# Fitting a minibinder to archaeal ribosomal protein L18e

How do you grip a surface that is partly oily and partly charged? Our site, on the archaeal 50S ribosomal protein L18e, sets hydrophobic side chains among polar groups, lysines, arginines and glutamates. A binder has to cover the former while compensating the latter for any water it displaces.

Here is the target: MEKMKHGPENIQTLKLVTKLNKKKGLWRRVSEILCASRRRRPEMNVGRLARVTKAGDIAVLPGKLLSGGEIGHAVTIGCMGASAAAKKKVEAAKGKVVALAVLFEKHADGKGVRLLK

And here is our starting minibinder, 66 residues forming two helices: GPGPDPEELEYDRRKLREYLELIAESAEDLAEAEDPEEARNTMRAFRFVMANFQDFLAFVVRRRAA

Computed backbone of the complex, before any changes:
């Protein structure tokens, strides 16, 4: 008997997906990424976050933020998860790390939000 | 011990109810889709919910067979 490849998704993630899917544009694309294979969700180090963003940017990463590298400017980033070290680095640069649902609630129209992959 | 733990049964029941509520909501969204693009997008989300429901059921069955 083969092992289950993955356990079921957290129900809160499923609830988020159904809300995002009702949107057009950015949040629909986020929903599409979340509905795809879990293995295909992006993972991004703080160093890459720094290279692809500018101070004041609001970004969504439909995956995990990892702690490698450094960031020296403020970014508000919504993600599925972040290591404690990654969160500390972003906050030290005067940015914020929030859950995807929190970012969606504040920016439901998707205006000014960058999708990171 | 013999049979599932009562706390485990209660957890499973709550999760099943949560899934069924979400499935019902997703099905209503599909029924209310205004055009073919919205229907396709809603079906994608519905299939994702259903696949995860199936995984949960398999997990419960496997745990109780152990």
């Amino acid at each position: 008997m083969e092992k289950m490849k993955h356990g079921p998704e957290n129900i809160q993630t499923l609830k988020l997906v159904t809300k995002l899917n009702k949107k057009k544009g950015l949040w629909r694309r986020v929903s599409e990424i979340l509905c795809a294979s879990r293995r295909r969700r992006p993972e991004m180090n703080v160093g890459r976050l720094a290279r692809v963003t500018k101070a004041g940017d609001i970004a969504v990463l439909p995956g995990k933020l990892l702690s490698g590298g450094e960031i020296g400017h403020a970014v508000t980033i919504g993600c599925m998860g972040a290591s404690a070290a990654a969160k500390k680095k972003v906050e030290a640069a005067k940015g914020k790390v929030v859950a995807l649902a929190v970012l969606f609630e504040k920016h439901a129209d998707g205006k000014g939000v960058r999708l990171l992959k | 011990g013999p049979g599932p733990d009562p706390e485990e049964l209660e957890y499973d029941r709550r999760k099943l109810r949560e899934y069924l509520e979400l499935i019902a909501e997703s099905a209503e969204d599909l029924a209310e889709a205004e055009d073919p693009e919205e229907a396709r997008n809603t079906m994608r989300a519905f299939r994702f919910v259903m696949a995860n429901f199936q995984d949960f059921l398999a997990f419960v069955v496997r745990r109780r067979a152990a």

Every structure and binding effect here is computed rather than measured. In each round, a script makes replacements in the best design so far, which we call the parent sequence.

## Phe48 to Trp

With Phe48 to Trp, predicted binding is impaired. On the binder's second helix, Phe48 rests against target Glu9, Leu14, Val17 and Cys35. Tryptophan keeps these and reaches target Leu34, but binder Arg44 loses its salt bridge to target Glu32. The larger ring may disturb its neighbours.

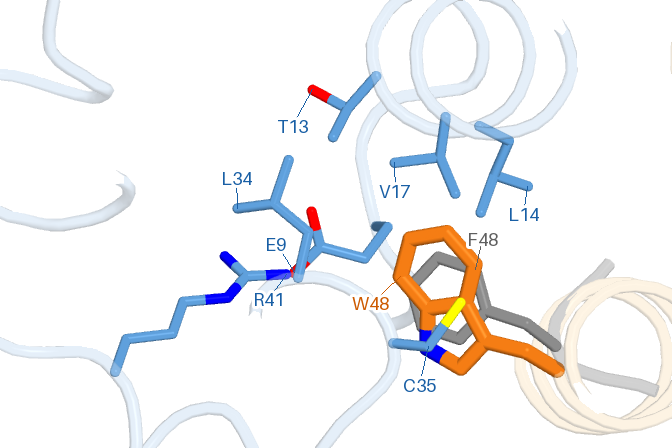
Phe48 to Trp, old side chain gray and new orange, with target residues including Leu14, Leu34 and Cys35 in blue. Each close-up shows one of several predicted models, with close polar atoms joined by dashes; the text goes by what most predictions agree on, which may be fewer bonds.

## Leu22 to Phe and Phe48 to Arg

The variant combining Leu22 to Phe with Phe48 to Arg is expected to lose much affinity. Leu22, on the first helix, ordinarily meets target Leu14 and Lys15, but this variant cannot be placed reliably. Putting charge into Phe48's oily surroundings is plausibly costly, though either replacement could be responsible.

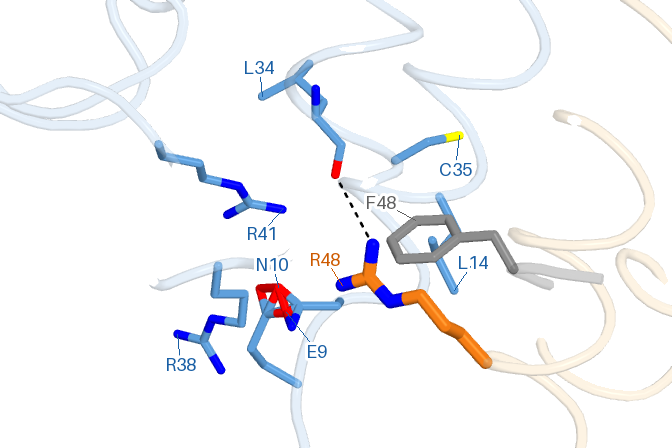
Phe48 to Arg, with target Glu9, Leu14, Leu34 and Cys35.

## Ala45 to Trp and Asp55 to Leu

Introducing Ala45 to Trp and Asp55 to Leu lowers modelled binding. Along the second helix, tryptophan trades target Asn21 for Leu14, Val17, Thr18 and Cys35, while leucine keeps target Pro8 and adds Met4. Binder Leu22 loses target Lys15, so the added bulk may shift the interface.

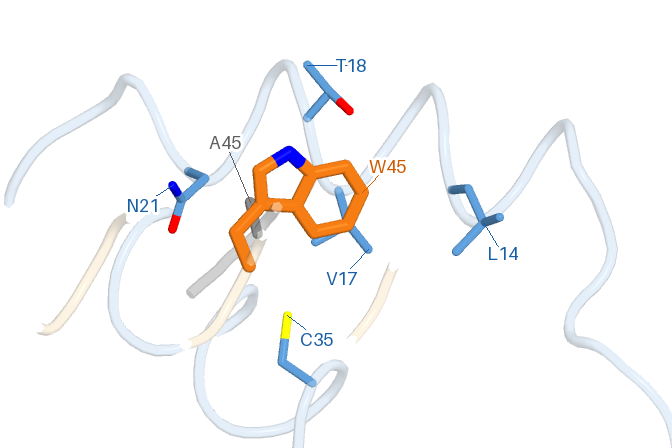
Ala45 to Trp, with target Leu14, Val17, Thr18 and Cys35.

## Ala45 to Val

Modelled in the complex, Ala45 to Val appears to bind far more strongly. Alanine touches only target Asn21; valine adds Val17 and Thr18. A small branched group seems to fill spare room, outweighing binder Asn41's lost backbone hydrogen bond to target Asn21. We carry valine forward.

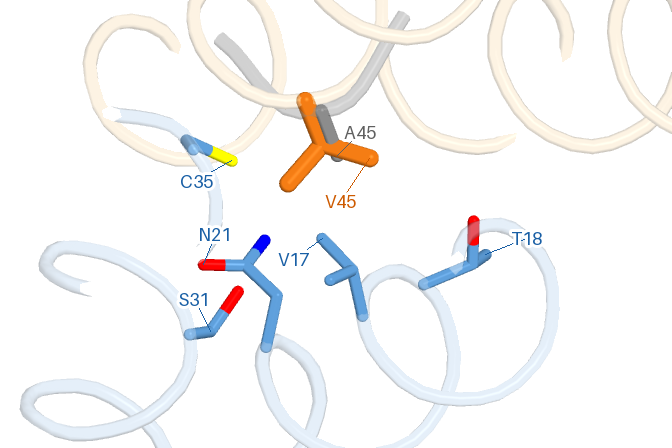
Ala45 to Val, with target Val17, Thr18 and Asn21.

## Asn41 to Ser

For Asn41 to Ser, the prediction is essentially unchanged affinity. This second-helix position still touches target Arg28, and serine hydrogen bonds to target Asn21. Binder Glu38, however, loses its salt bridge to that arginine, perhaps cancelling the gain. We keep asparagine.

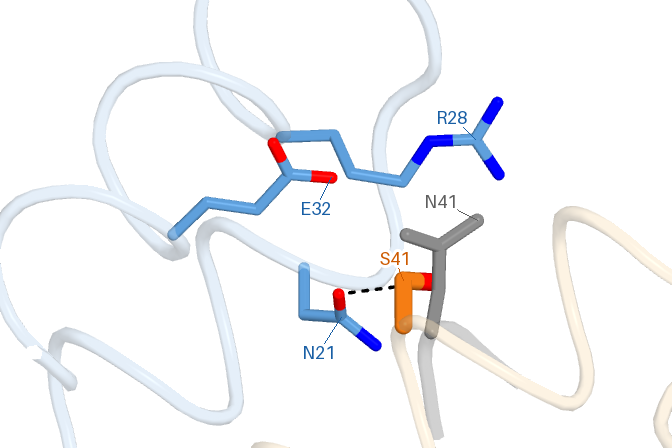
Asn41 to Ser, with target Asn21, Arg28 and Glu32.

## Arg44 to Phe

Arg44 to Phe is a large predicted step down from the parent sequence. Both side chains reach from the second helix to target Glu32 and Cys35, but phenylalanine cannot complement the glutamate's charge. Binder Glu38 also loses target Arg28, and binder Val45 loses target Thr18, which may compound the cost.

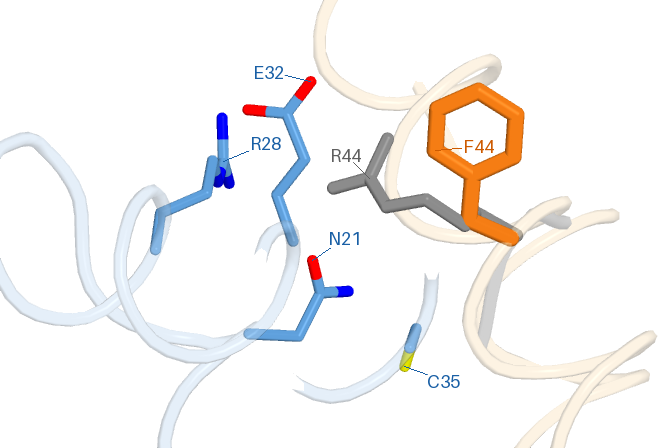
Arg44 to Phe, with target Glu32 and Cys35.

## Glu38 to Asp

With Glu38 to Asp, computed binding improves. The second-helix salt bridge to target Arg28 survives, while binder Glu25 gains contact with target Thr18 and binder Thr42 hydrogen bonds to target Asn21. Perhaps the shorter acid lets the helices settle better. Aspartate joins the parent sequence.

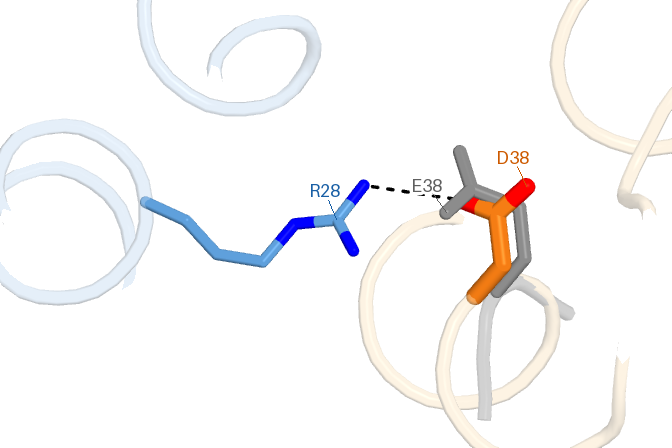
Glu38 to Asp, with target Arg28.

## Leu22 to Tyr

The Leu22 to Tyr variant is predicted to lose affinity sharply. Leucine lies against target Leu14, Lys15 and Thr18. Tyrosine adds target Ile11 and hydrogen bonds to Thr18 and the Leu14 backbone, while binder Glu25 loses target Thr18. The contacts hardly explain such a loss, though crowding might.

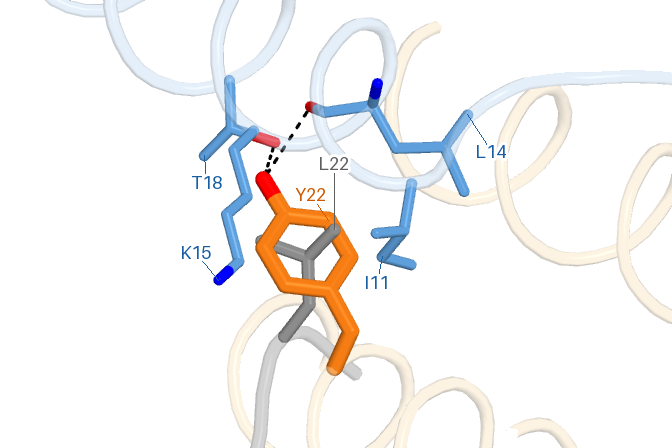
Leu22 to Tyr, with target Ile11, Leu14, Lys15 and Thr18.

## Asn41 to Ala and Asp55 to Ala

Introducing Asn41 to Ala and Asp55 to Ala leaves predicted binding intact. The alanines retain target Arg28 and Pro8 respectively, and the latter adds target Met4. Neither polar group looks essential, but the parent sequence stands.

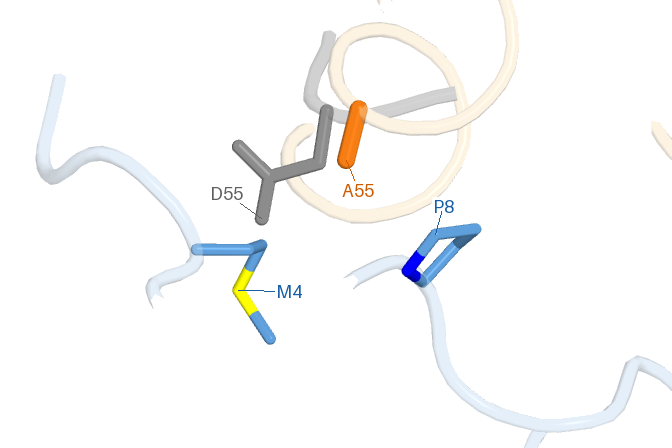
Asp55 to Ala, with target Met4 and Pro8.

## Lys15 to Ile

Changing the binder's Lys15 to Ile makes no apparent difference to modelled binding. From the first helix, lysine leans on target Ile11, which isoleucine only grazes. Hydrophobic character alone seems insufficient, and lysine stays.

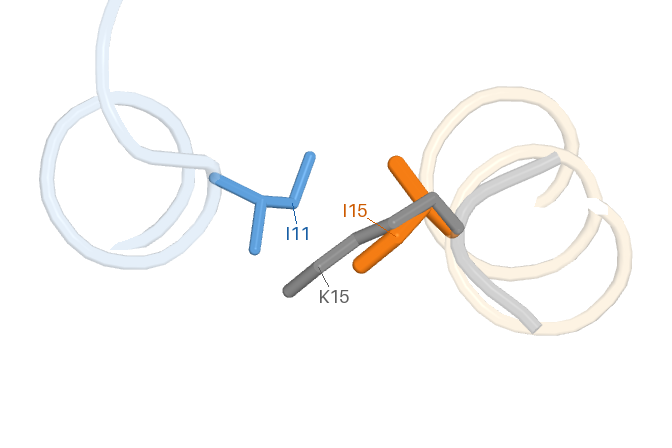
Binder Lys15 to Ile, with target Ile11.

## Arg13 to Leu

For Arg13 to Leu, expected affinity is about the same. Neither side chain at this first-helix position makes lasting contact with the target, which probably explains the indifference. We keep arginine.

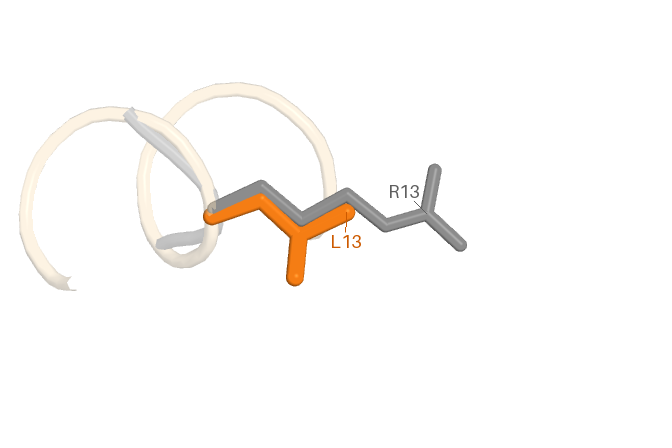
Arg13 to Leu, with no target residue near enough to draw.

## Glu34 to Ala

Glu34 to Ala comes out level with the parent sequence in predicted binding. The binder's loop gives up a salt bridge to target Lys24, a pairing that may be worth little if water competes for it. Glutamate remains.

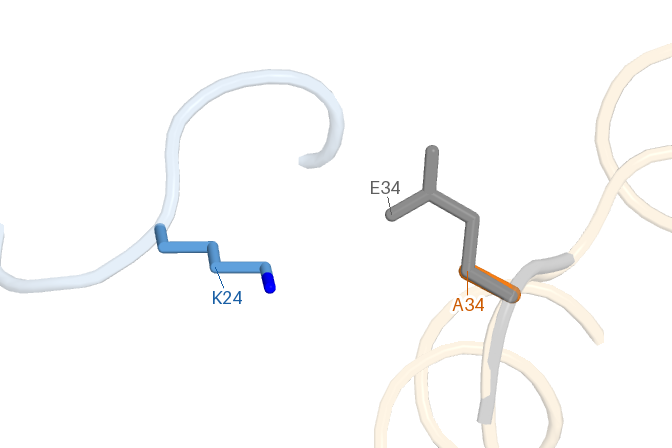
Glu34 to Ala, with target Lys24.

## Arg62 to Trp

With Arg62 to Trp, computed binding is preserved. Near the second helix's end, a glancing touch on target Lys5 gives way to packing against target Met4. This peripheral exchange seems to buy nothing, so we leave it behind.

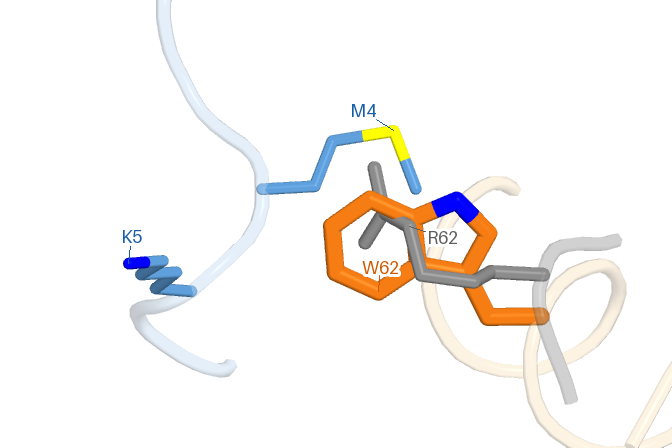
Arg62 to Trp, with target Met4 and Lys5.

## Asp29 to Glu and Asn41 to Ile

The variant pairing Asp29 to Glu with Asn41 to Ile is expected to lose affinity heavily. On the first helix, the longer acid forfeits its salt bridge to target Lys22. Isoleucine keeps target Arg28 and adds Glu32, which binder Arg44 stops touching. Either disruption could account for the result.

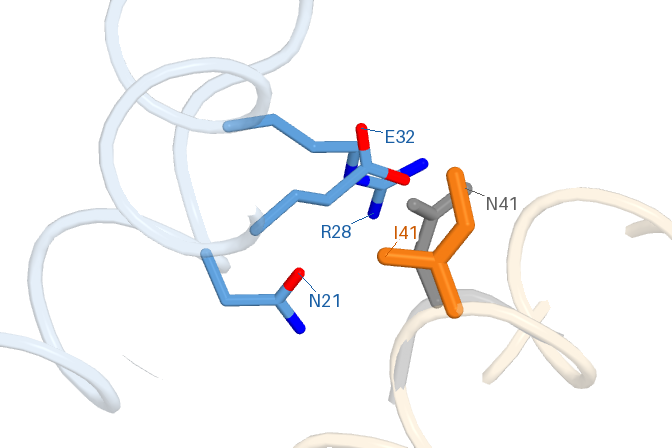
Asn41 to Ile, with target Asn21, Arg28 and Glu32.

## Lys15 to Leu and Ser26 to Asn

Introducing Lys15 to Leu and Ser26 to Asn on the binder's first helix raises predicted binding. Leucine maintains contact with target Ile11, and asparagine hydrogen bonds to target Thr18, where serine has no steady partner. That bond is a tempting explanation, but we cannot separate the replacements. Both go forward.

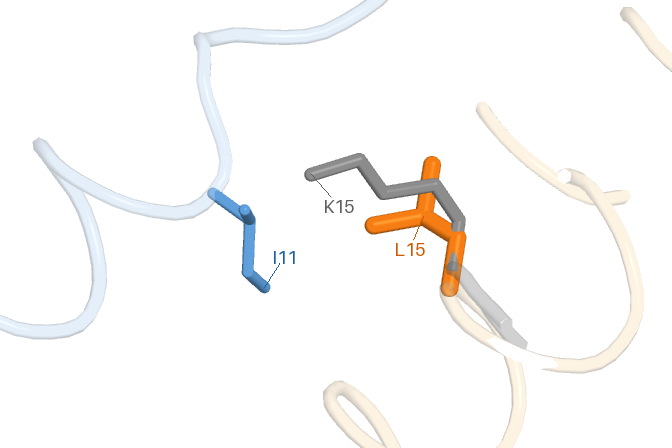
Binder Lys15 to Leu, with target Ile11.

## Asn26 to His

Modelled in the complex, Asn26 to His appears to bind far more weakly. Histidine retains the hydrogen bond to target Thr18 and presses against it, but binder Glu25 and Val45 both lose that threonine. Hydrogen bonds around target Asn21 also rearrange. The ring may be displacing useful neighbours.

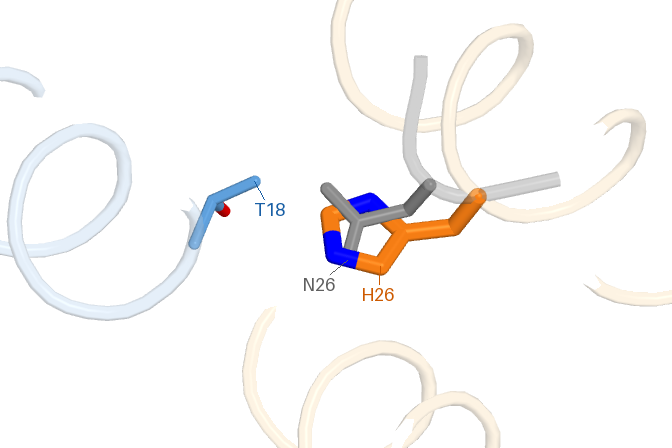
Asn26 to His, with target Thr18.

## Glu18 to Tyr and Glu25 to Asp

For Glu18 to Tyr with Glu25 to Asp, the prediction is a loss of affinity. On the first helix, tyrosine exchanges a salt bridge to target Lys15 for packing against it and Ile11. Aspartate still pairs with target Lys22 but no longer reaches Thr18. Either loss might matter.

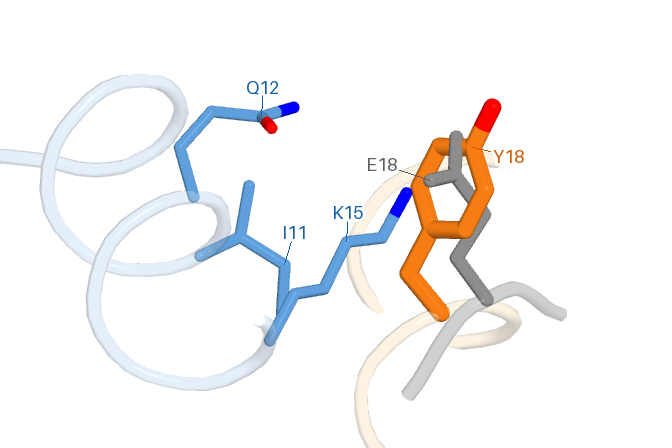
Glu18 to Tyr, with target Ile11, Gln12 and Lys15.

## Asn41 to Ser, revisited

Asn41 to Ser matches the current parent sequence in predicted binding. Both residues touch target Arg28, this time without serine's hydrogen bond to target Asn21. The position seems to tolerate small side chains, and asparagine stays.

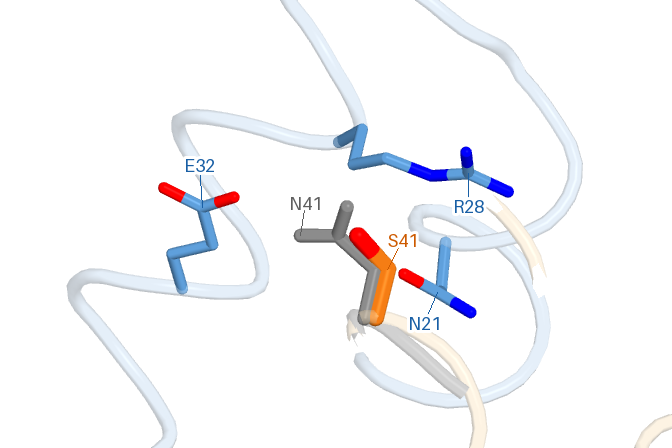
Asn41 to Ser, with target Asn21, Arg28 and Glu32.

## What this target wants

Our best design carries Lys15 to Leu, Ser26 to Asn, Glu38 to Asp and Ala45 to Val. It has a confidently modelled interface and is predicted to bind far better than the start.

Its sequence is: GPGPDPEELEYDRRLLREYLELIAENAEDLAEAEDPEDARNTMRVFRFVMANFQDFLAFVVRRRAA

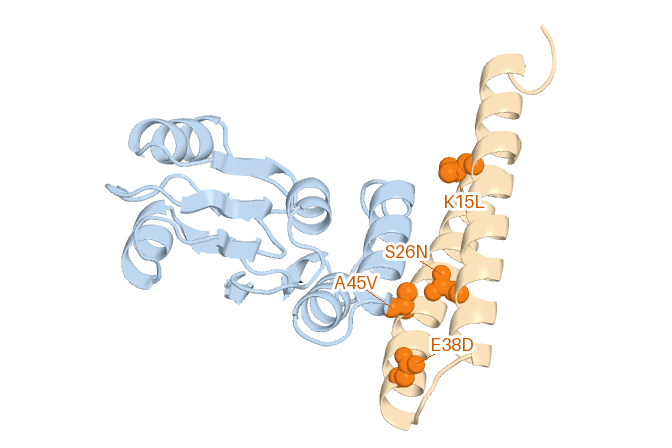
The final complex, target pale blue and binder pale orange, with changed side chains as orange spheres.

So, back to our mixed surface. The predictions favor a closely fitted hydrophobic centre, with binder Tyr19, Leu22, Val45 and Phe48 covering the target's Ile11, Leu14, Val17, Thr18 and Cys35. Valine at binder position 45 brings the largest gain, while leucine at 15 and a hydrogen-bonding asparagine at 26 are favored as a pair.

Around that centre, they favor complementary charges: binder Glu18 for target Lys15, binder Glu25 and Asp29 for target Lys22, the short binder Asp38 for target Arg28, and binder Arg44 beside target Glu32.

They disfavor tryptophan at binder position 48 and the aromatic rings tried at 22, 26 and 44. Arginine at 48, tryptophan at 45 and isoleucine at 41 are also suspect, though tested only in pairs. Above all, they caution against bulk that gains contacts at a neighbour's expense.